Engineer: The target is a Protein phosphatase 2C domain-containing protein from Chromobacteriaceae.
Target sequence: MLRVEFHASVPKELEQPELNEDALAIDEAAGRFAVSDGASTAYDSRIWANMLTARFLQSPVVNHEWVTALIREYRASYDFDQLSWIQQSGIEQGAFATLLAAEFQPERVELELLCVGDSLAVLVENGTALKTFPYSHAEQFDVDPTLLSTRSDANEFITASQFYSQHSTTWSLHNNSVVLLMTDALGKWLLEASVKDHSTLQQLLTIGSEEEFKQLVMTLRETKQIKVDDTTLVRLAFGVKV
Starting binder: SSRRERRVRRALRVILPFIAQFFERVDRRLREALDTGDFEEFFRFVREDFRDLAEYIERMLRRL

Structure prediction before any mutation:
Amino acid sequence: MLRVEFHASVPKELEQPELNEDALAIDEAAGRFAVSDGASTAYDSRIWANMLTARFLQSPVVNHEWVTALIREYRASYDFDQLSWIQQSGIEQGAFATLLAAEFQPERVELELLCVGDSLAVLVENGTALKTFPYSHAEQFDVDPTLLSTRSDANEFITASQFYSQHSTTWSLHNNSVVLLMTDALGKWLLEASVKDHSTLQQLLTIGSEEEFKQLVMTLRETKQIKVDDTTLVRLAFGVKV
Amino acid sequence: SSRRERRVRRALRVILPFIAQFFERVDRRLREALDTGDFEEFFRFVREDFRDLAEYIERMLRRL
């Protein structure tokens, strides 16, 4: 059984949590988990991020038809006659978001991961990071990521025959495996800091409350170790002998 | 300084299509005013549209 041991999100603007554009969706029974980071430079990306994560829980095979259907739902959610000109223009410019999605396969004891963008997954065993996905080095976060969009023309990469081979991986889980899912601010920090300081990973493994996570994030922001951005962590734990 | 400059540059790229749309709307309303002779209505619409644009840009820059 793969269980959510902990999750939390700290908004960029602490006093305006409604502006947080990170999205999280969880279905432990189905073994489906998704995190999305709405692009802050685009209009209305919070809604798109929430739609991406929710749709993955319902239908975990991300392909062109999947995205096209979600775009139609997104556009149908607006009453254009009630929108201002700036809102209409923003919707036409499109929303953009990442998707880091995971589906646990209990029969094989495997976690299937799909990543579009720059969120980070980490497999931890015996207190050490065994695998990371999609990145292994902090500087990889400095490249503009591929994003899923409400603009159909921005999603052509999904139709490529190599889409899944380039954007997915499968991890075998073992007794006491831990999987971390996180958005880019925390992911970059983890890869950068953990090279020289083992306690970096241990902090993320031991946090037990939203307040503890908030205090960590505030400290990292104040000491300029992470950029000030919506910051999300999910910790999944696997137990075989339950 | 340099990091803030890069963020501002990225924000301006996002804002640019909205600025372009604003000028398209100005052009359309001016053509209408030339047909009707009602330039006071034209100036009112342009001020309102510019106010909406300015409020959006300010909100975007605060999120940086």

Analyst: The structures and every gain, loss or neutral effect discussed here are computational estimates, not measurements.

Engineer: Trial 1 makes two replacements in the binder's helix 1, F18V + F22M. What do they do?

Analyst: Predicted binding is essentially unchanged, so the starting design remains the incumbent. The binder's F18 lies against the target's I86, S89, G90 and Q93, while V18 keeps only S89 and Q93. M22 still rests on the target's W85, as F22 does. The pose shifts: the binder's D52 and L53 lose W85, and its R6 gains a salt bridge with the target's D144. Perhaps that new charge pairing offsets the smaller side chain at 18, but the contacts don't settle it.

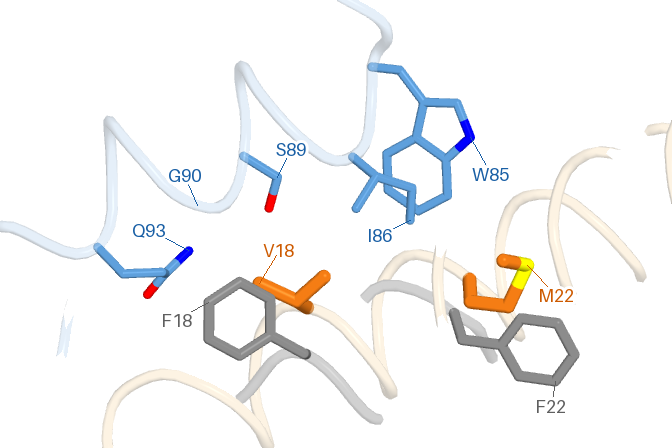
Close-up of F18V + F22M, with the old side chains gray, the new ones orange, and the target's W85, I86, S89, G90 and Q93 blue. These views use one predicted model apiece and draw its polar contacts as dashes; the description keeps to bonds found in a majority of the models.

Engineer: Trial 2 has four: R10K + R25L in helix 1 and L53V + M60F in helix 2. How does that set fare?

Analyst: It ranks lower than the incumbent, so none of the four is kept. In the incumbent, the binder's R25 and L53 both touch the target's W85, M60 touches T41, and R10 has no lasting contact. The new design yields no pose reliable enough to read its contacts. Valine is smaller than leucine, which may cost surface against W85, but the set doesn't show which replacement matters.

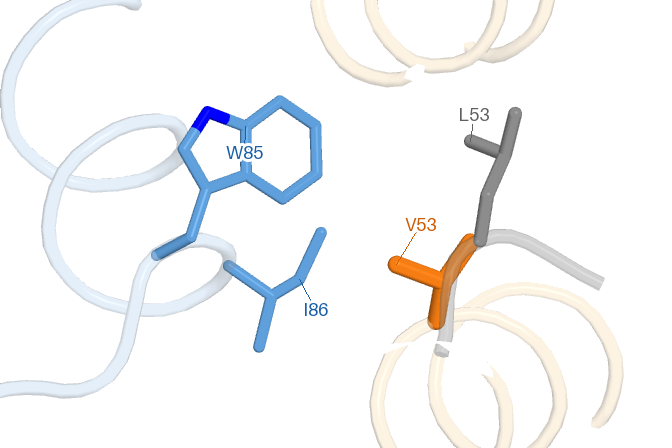
Close-up of L53V, with the target's W85 and I86.

Engineer: Trial 3 pairs A11I in helix 1 with D52L in helix 2. Does the pair help?

Analyst: Yes, it is predicted to improve binding, and it becomes the new incumbent. The binder's D52 sits against the target's W85; L52 makes only light contact with S84, W85 and I86, while the neighboring L53 now reaches I86 too. Residue 11 touches nothing on the target before or after. A likely reason is that an uncharged, nonpolar side chain suits W85 and I86 better than aspartate, though the two replacements are not tested apart.

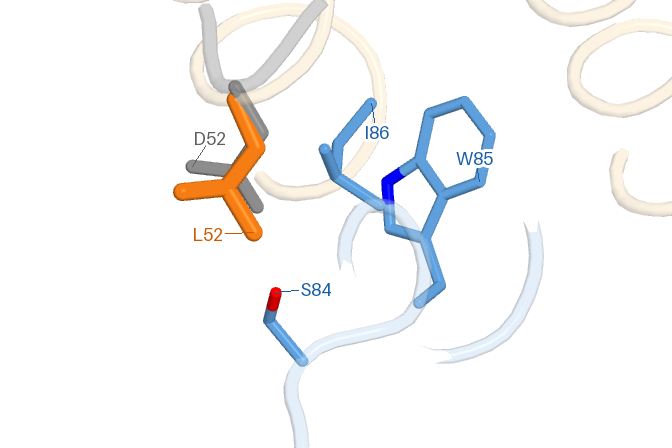
Close-up of D52L, with the target's S84, W85 and I86.

Engineer: Trial 4 is R10L in helix 1 with L52M + L53H in helix 2. What is the result?

Analyst: A large predicted loss, and the incumbent stands. There, the binder's R10 touches the target's T41, L52 grazes S84, W85 and I86, and L53 rests on W85 and I86. No trustworthy pose comes back for the new design, so its contacts can't be compared. Histidine is more polar than leucine and may suit that nonpolar surface less well, but the blame can't be divided among the three.

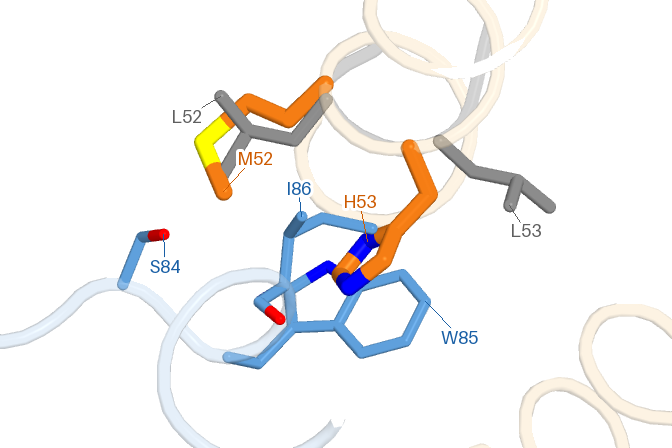
Close-up of L52M + L53H, laid onto the earlier design's pose, with the target's S84, W85 and I86.

Engineer: Trial 5 combines A20R in helix 1 with Y56F in helix 2. Where does it rank?

Analyst: It ranks higher, and both replacements carry forward in the new incumbent. The binder's Y56 contacts the target's I86; F56 contacts I86 and also Y43. Residue 20 has no lasting target contact as either alanine or arginine. Losing the hydroxyl makes position 56 less polar, which may favor I86, though A20R is not ruled out as a contributor.

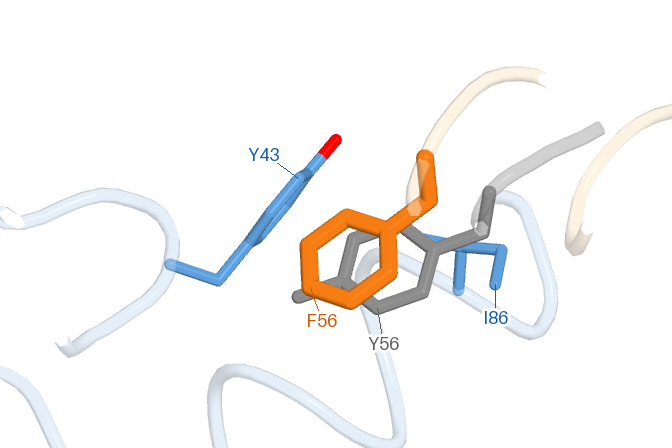
Close-up of Y56F, with the target's Y43 and I86.

Engineer: Trial 6 changes helix 2 twice, L52R + R63N. What happens?

Analyst: Affinity is expected to be greatly reduced, so the incumbent is unchanged. The binder's L52 rests on the target's W85, whereas R52 sits on S84 instead. At 63, arginine makes a backbone H-bond to the target's K12, a salt bridge with E21 and contact with S40; N63 only touches K12. Asparagine has no charge to pair with E21, a plausible part of the loss, but L52R may matter as much.

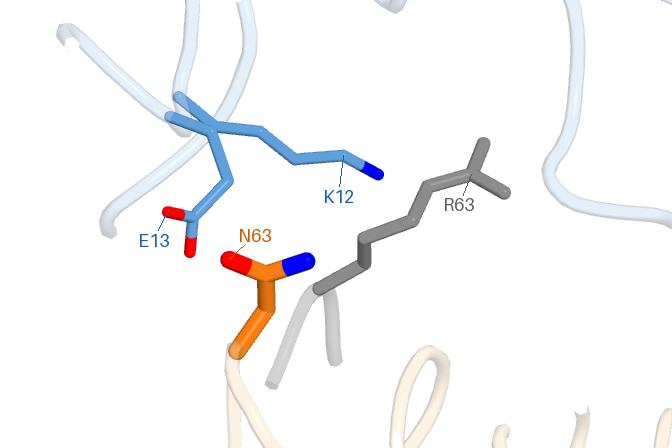
Close-up of R63N, with the old binder laid onto the new pose and the target's K12 and E13.

Engineer: Trial 7 is R10Q + F22L in helix 1, F56V in helix 2 and L64I in the loop at the binder's end. Is anything gained?

Analyst: No, predicted binding is far weaker, and all four are dropped. The binder's R10 loses its contact with the target's T41 on becoming glutamine. L22 stays on W85, but V56 keeps I86 and gives up Y43, and I64 grazes only K12 where L64 also grazes S40 and T41. The binder's D49 loses its backbone H-bond to W85, while L52 picks up I86. Valine's smaller, non-aromatic side chain may explain the lost Y43 contact; the overall drop has no single assignable cause.

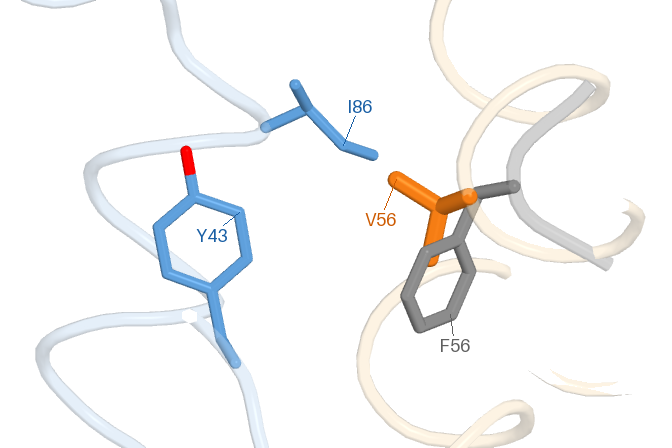
Close-up of F56V, with the target's Y43 and I86.

Engineer: Trial 8 makes two in helix 1, R3K + D27A. Any effect?

Analyst: None to speak of: the design ranks level with the incumbent, which stays in place. The binder's R3 lies near the target's K188, a like charge, and K3 has no lasting contact. Residue 27 touches nothing on the target either way. With so little contact at stake, a neutral result is unsurprising.

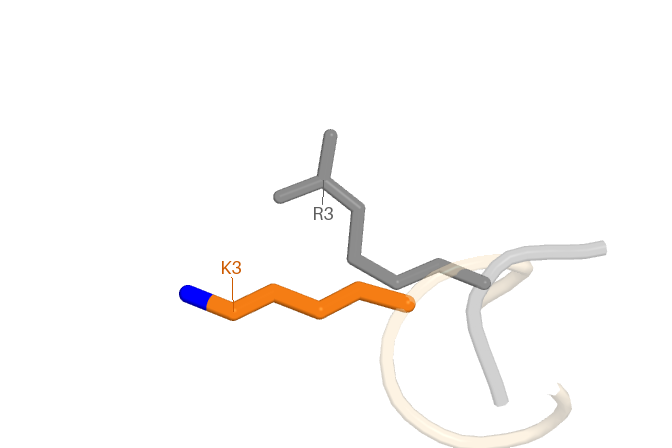
Close-up of R3K, with no target residue near enough to be drawn.

Engineer: Trial 9 takes P17M in helix 1 with R59E + R63K in helix 2. How does it compare?

Analyst: It is predicted to improve binding and becomes the incumbent. M17 touches the target's Q93, just as P17 does, and E59 gives up R59's light contact with Y43. K63 keeps the backbone H-bond to K12, the salt bridge with E21 and the contact with S40, and its side chain adds an H-bond to the backbone of A42. Elsewhere, the binder's R3 gains a salt bridge with the target's D118 and an H-bond to the backbone of F141, while F18 loses G90 and Q93. The new charge pairing at R3 may help, but the contacts don't show which replacement brings it about.

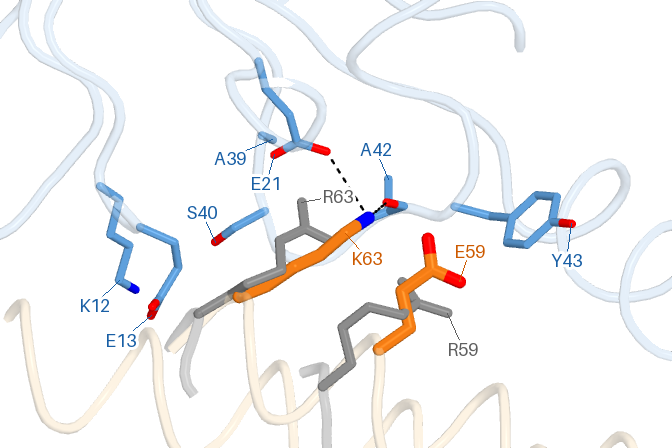
Close-up of R59E + R63K, with the target's K12, E13, E21, A39, S40, A42 and Y43.

Engineer: Trial 10 stays in helix 1: R3A + R6T + F18L. What do the predictions say?

Analyst: Binding is predicted to be severely impaired, and the incumbent holds. The binder's R3 forms salt bridges with the target's D118 and D184; A3 only touches P145. R6 has a salt bridge with D144, and T6 merely grazes it. L18 keeps I86 but not S89. The pose shifts too: the binder's R10 loses its salt bridge with D144 and F22 leaves W85, while S2 gains H-bonds with F141, D142 and V143. Removing two positive charges that face acidic residues is a likely cause, though F18L is mixed in.

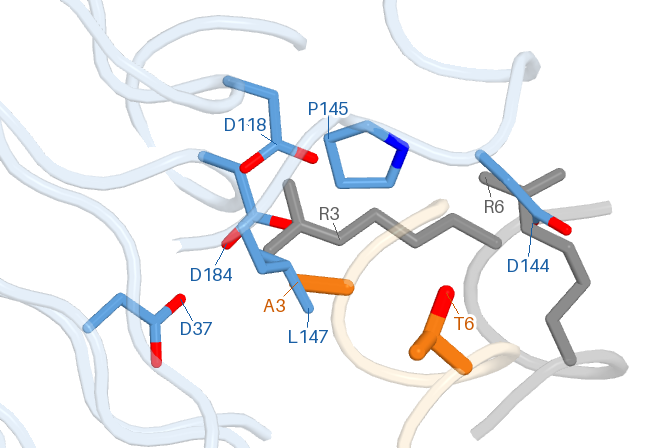
Close-up of R3A + R6T, with the old binder laid onto the new pose and the target's D37, D118, D144, P145, L147 and D184.

Engineer: Trial 11 is V14L + F18Q + Q21E in helix 1 and D49V in helix 2. Where does that land?

Analyst: Far lower, so nothing carries forward. In the incumbent, the binder's V14 lightly meets the target's T41 and Q93, F18 rests on I86 and S89, Q21 H-bonds to S89, and D49 contacts W85 and makes a backbone H-bond to it. The new design has no dependable pose, so the fate of these contacts is unknown. Polar glutamine in place of phenylalanine beside I86 may be one cost among several.

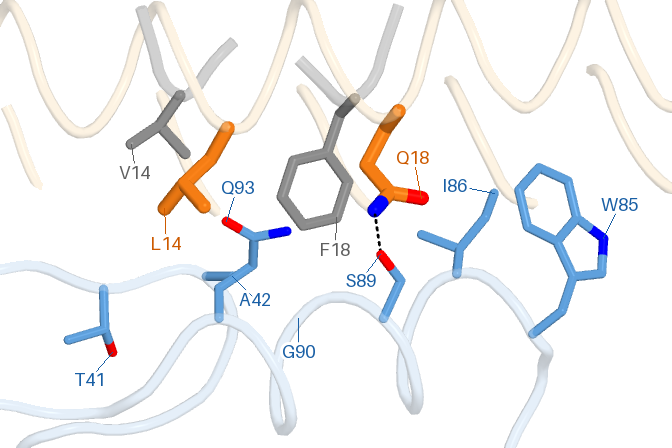
Close-up of V14L + F18Q, with the target's T41, A42, W85, I86, S89, G90 and Q93.

Engineer: Trial 12 brings R3K back, now with L64I. Does the newer incumbent respond differently?

Analyst: No clear change is predicted, and the incumbent stays. K3 keeps the salt bridge with the target's D118 and the H-bond to the backbone of F141, but loses the salt bridge with D184. At the binder's end, L64's backbone H-bond to K12 gives way to a light touch by I64. Lysine preserves the positive charge, which probably explains why so little is lost at position 3.

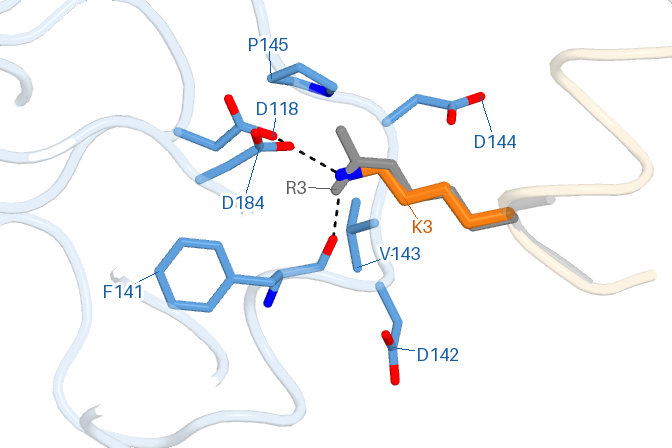
Close-up of R3K, with the target's D118, F141, D142, V143, D144, P145 and D184.

Engineer: Trial 13 has R7E + F18Y + F22Y in helix 1 and A54I in helix 2. What is the outcome?

Analyst: A predicted gain, and all four enter the new incumbent. The binder's R7 H-bonds to the target's S40 but lies near the like-charged K12; E7 instead forms a salt bridge with K227. Y18 keeps I86 and S89, adds W85, and H-bonds to Q93 and to the backbone of I86 and G90. Y22 stays on W85, and residue 54 touches nothing on the target either way. Tyrosine keeps the aromatic ring and adds a hydroxyl able to H-bond, a plausible source of the gain, though R7E may share it.

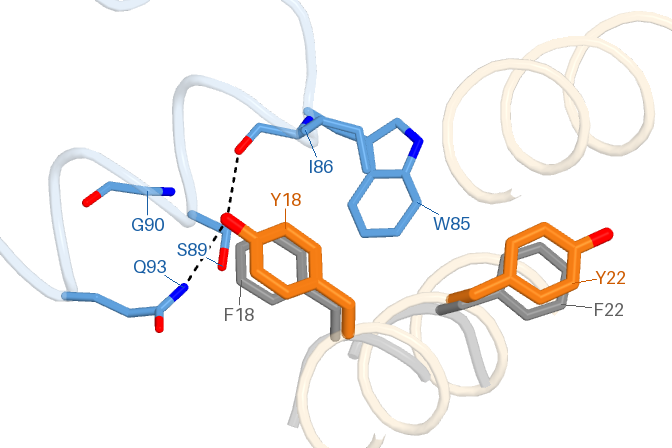
Close-up of F18Y + F22Y, with the target's W85, I86, S89, G90 and Q93.

Engineer: Trial 14 is Q21T in helix 1 with D49G + E59Y in helix 2. Does it add anything?

Analyst: It adds contacts but is expected to reduce affinity sharply, so the incumbent remains. Y59 rests on the target's L19 and H-bonds to E21, where E59 only grazes L19. Against that, T21 touches W85 but loses Q21's H-bond to S89, and G49 keeps the backbone H-bond to W85 without the side-chain contact. The binder's E7 also loses its salt bridge with K227. Threonine is shorter than glutamine, which may explain the lost S89 bond; the size of the drop is not fully explained.

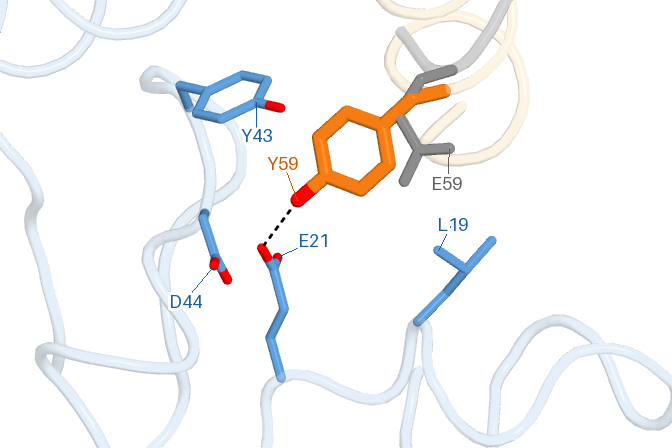
Close-up of E59Y, with the target's L19, E21, Y43 and D44.

Engineer: Trial 15 is R3M in helix 1 with L52N + F56E + K63R in helix 2. How does it do?

Analyst: Predicted binding is far weaker, and the incumbent is kept. M3 touches the target's F141, K188 and K227 but has neither of R3's salt bridges, with D118 and D184. N52 still grazes S84, W85 and I86, and E56 still meets I86. R63 keeps the backbone H-bond to K12 but loses K63's salt bridge with E21. The binder's E7 loses K227, and Y18 loses W85. Methionine's lack of charge probably contributes, alongside three other changes.

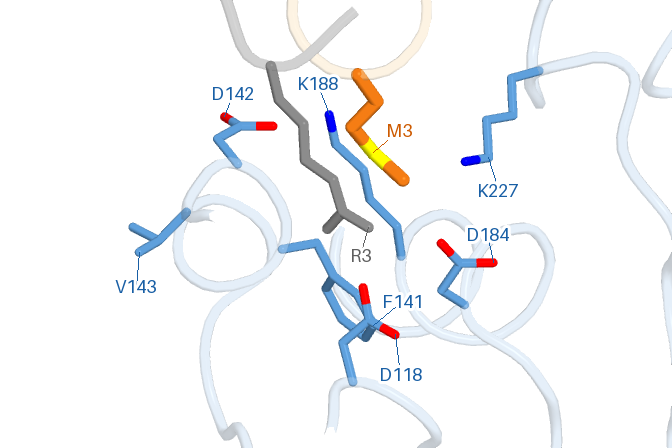
Close-up of R3M, with the target's D118, F141, D142, V143, D184, K188 and K227.

Engineer: Trial 16 is R3V in helix 1 with E59Q in helix 2. Better or worse?

Analyst: Worse, by a plain margin in the predictions, so the incumbent stays. V3 touches only the target's D142, losing the salt bridges with D118 and D184 and the H-bond to the backbone of F141. E59's light touch on L19 disappears with glutamine. Uncharged valine cannot pair with the aspartates, the likelier reason given how little E59 contacts.

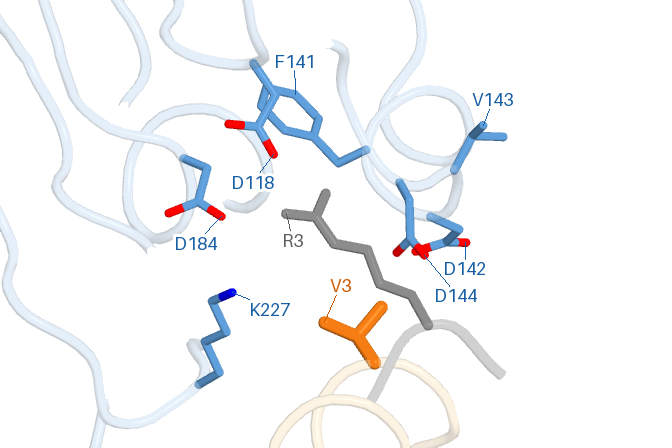
Close-up of R3V, with the target's D118, F141, D142, V143, D144, D184 and K227.

Engineer: Which design finishes on top?

Analyst: The one from trial 13, with far stronger predicted binding than the start. It carries A11I + D52L + A20R + Y56F + P17M + R59E + R63K + R7E + F18Y + F22Y + A54I.
Final sequence: SSRREREVRRILRVILMYIRQYFERVDRRLREALDTGDFEEFFRFVREDFRLLIEFIEEMLRKL

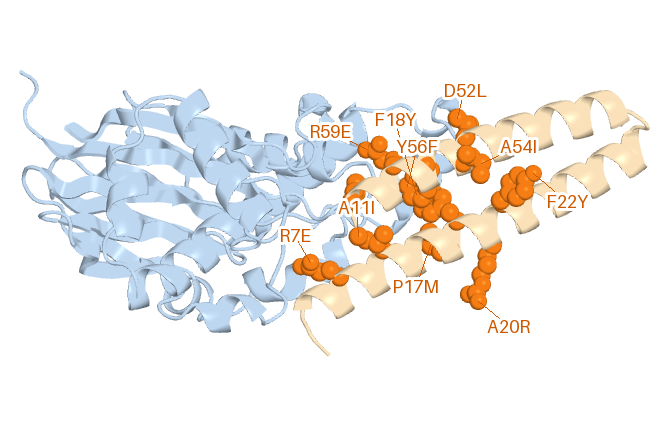
The whole final complex, target pale blue and binder pale orange, with the side chains that differ from the start as orange spheres.

Engineer: So what does this target want from a binder?

Analyst: The predictions favor positive charge facing the target's acidic group, D118, D142, D144 and D184. At binder position 3, arginine and lysine rank alike, while alanine, methionine and valine all appear in weaker designs. Arginines at 6 and 10 pair with D144 and are best kept, though their replacements are only tested in groups. Glutamate at 7 suits K227.

Around the target's W85, I86 and S89, the predictions favor tyrosine at 18 and 22, leucine at 52 and 53, and phenylalanine at 56. Polar or charged side chains at 18, 52, 53 and 56 appear in losing sets, tyrosine at 18 excepted. Smaller ones are less clear-cut, since V18 with M22 ties early on. Glutamine at 21, which H-bonds to S89, and aspartate at 49, beside W85, are also worth keeping.

Position 63 wants a basic residue near E21: asparagine sits in a losing pair, and lysine is in the best design. What to avoid, then, is losing the charge at 3 or 63, or putting unsuitable polarity against W85 and I86. Most replacements are tested together, so these remain leanings, and whether any of the designs truly binds is unknown.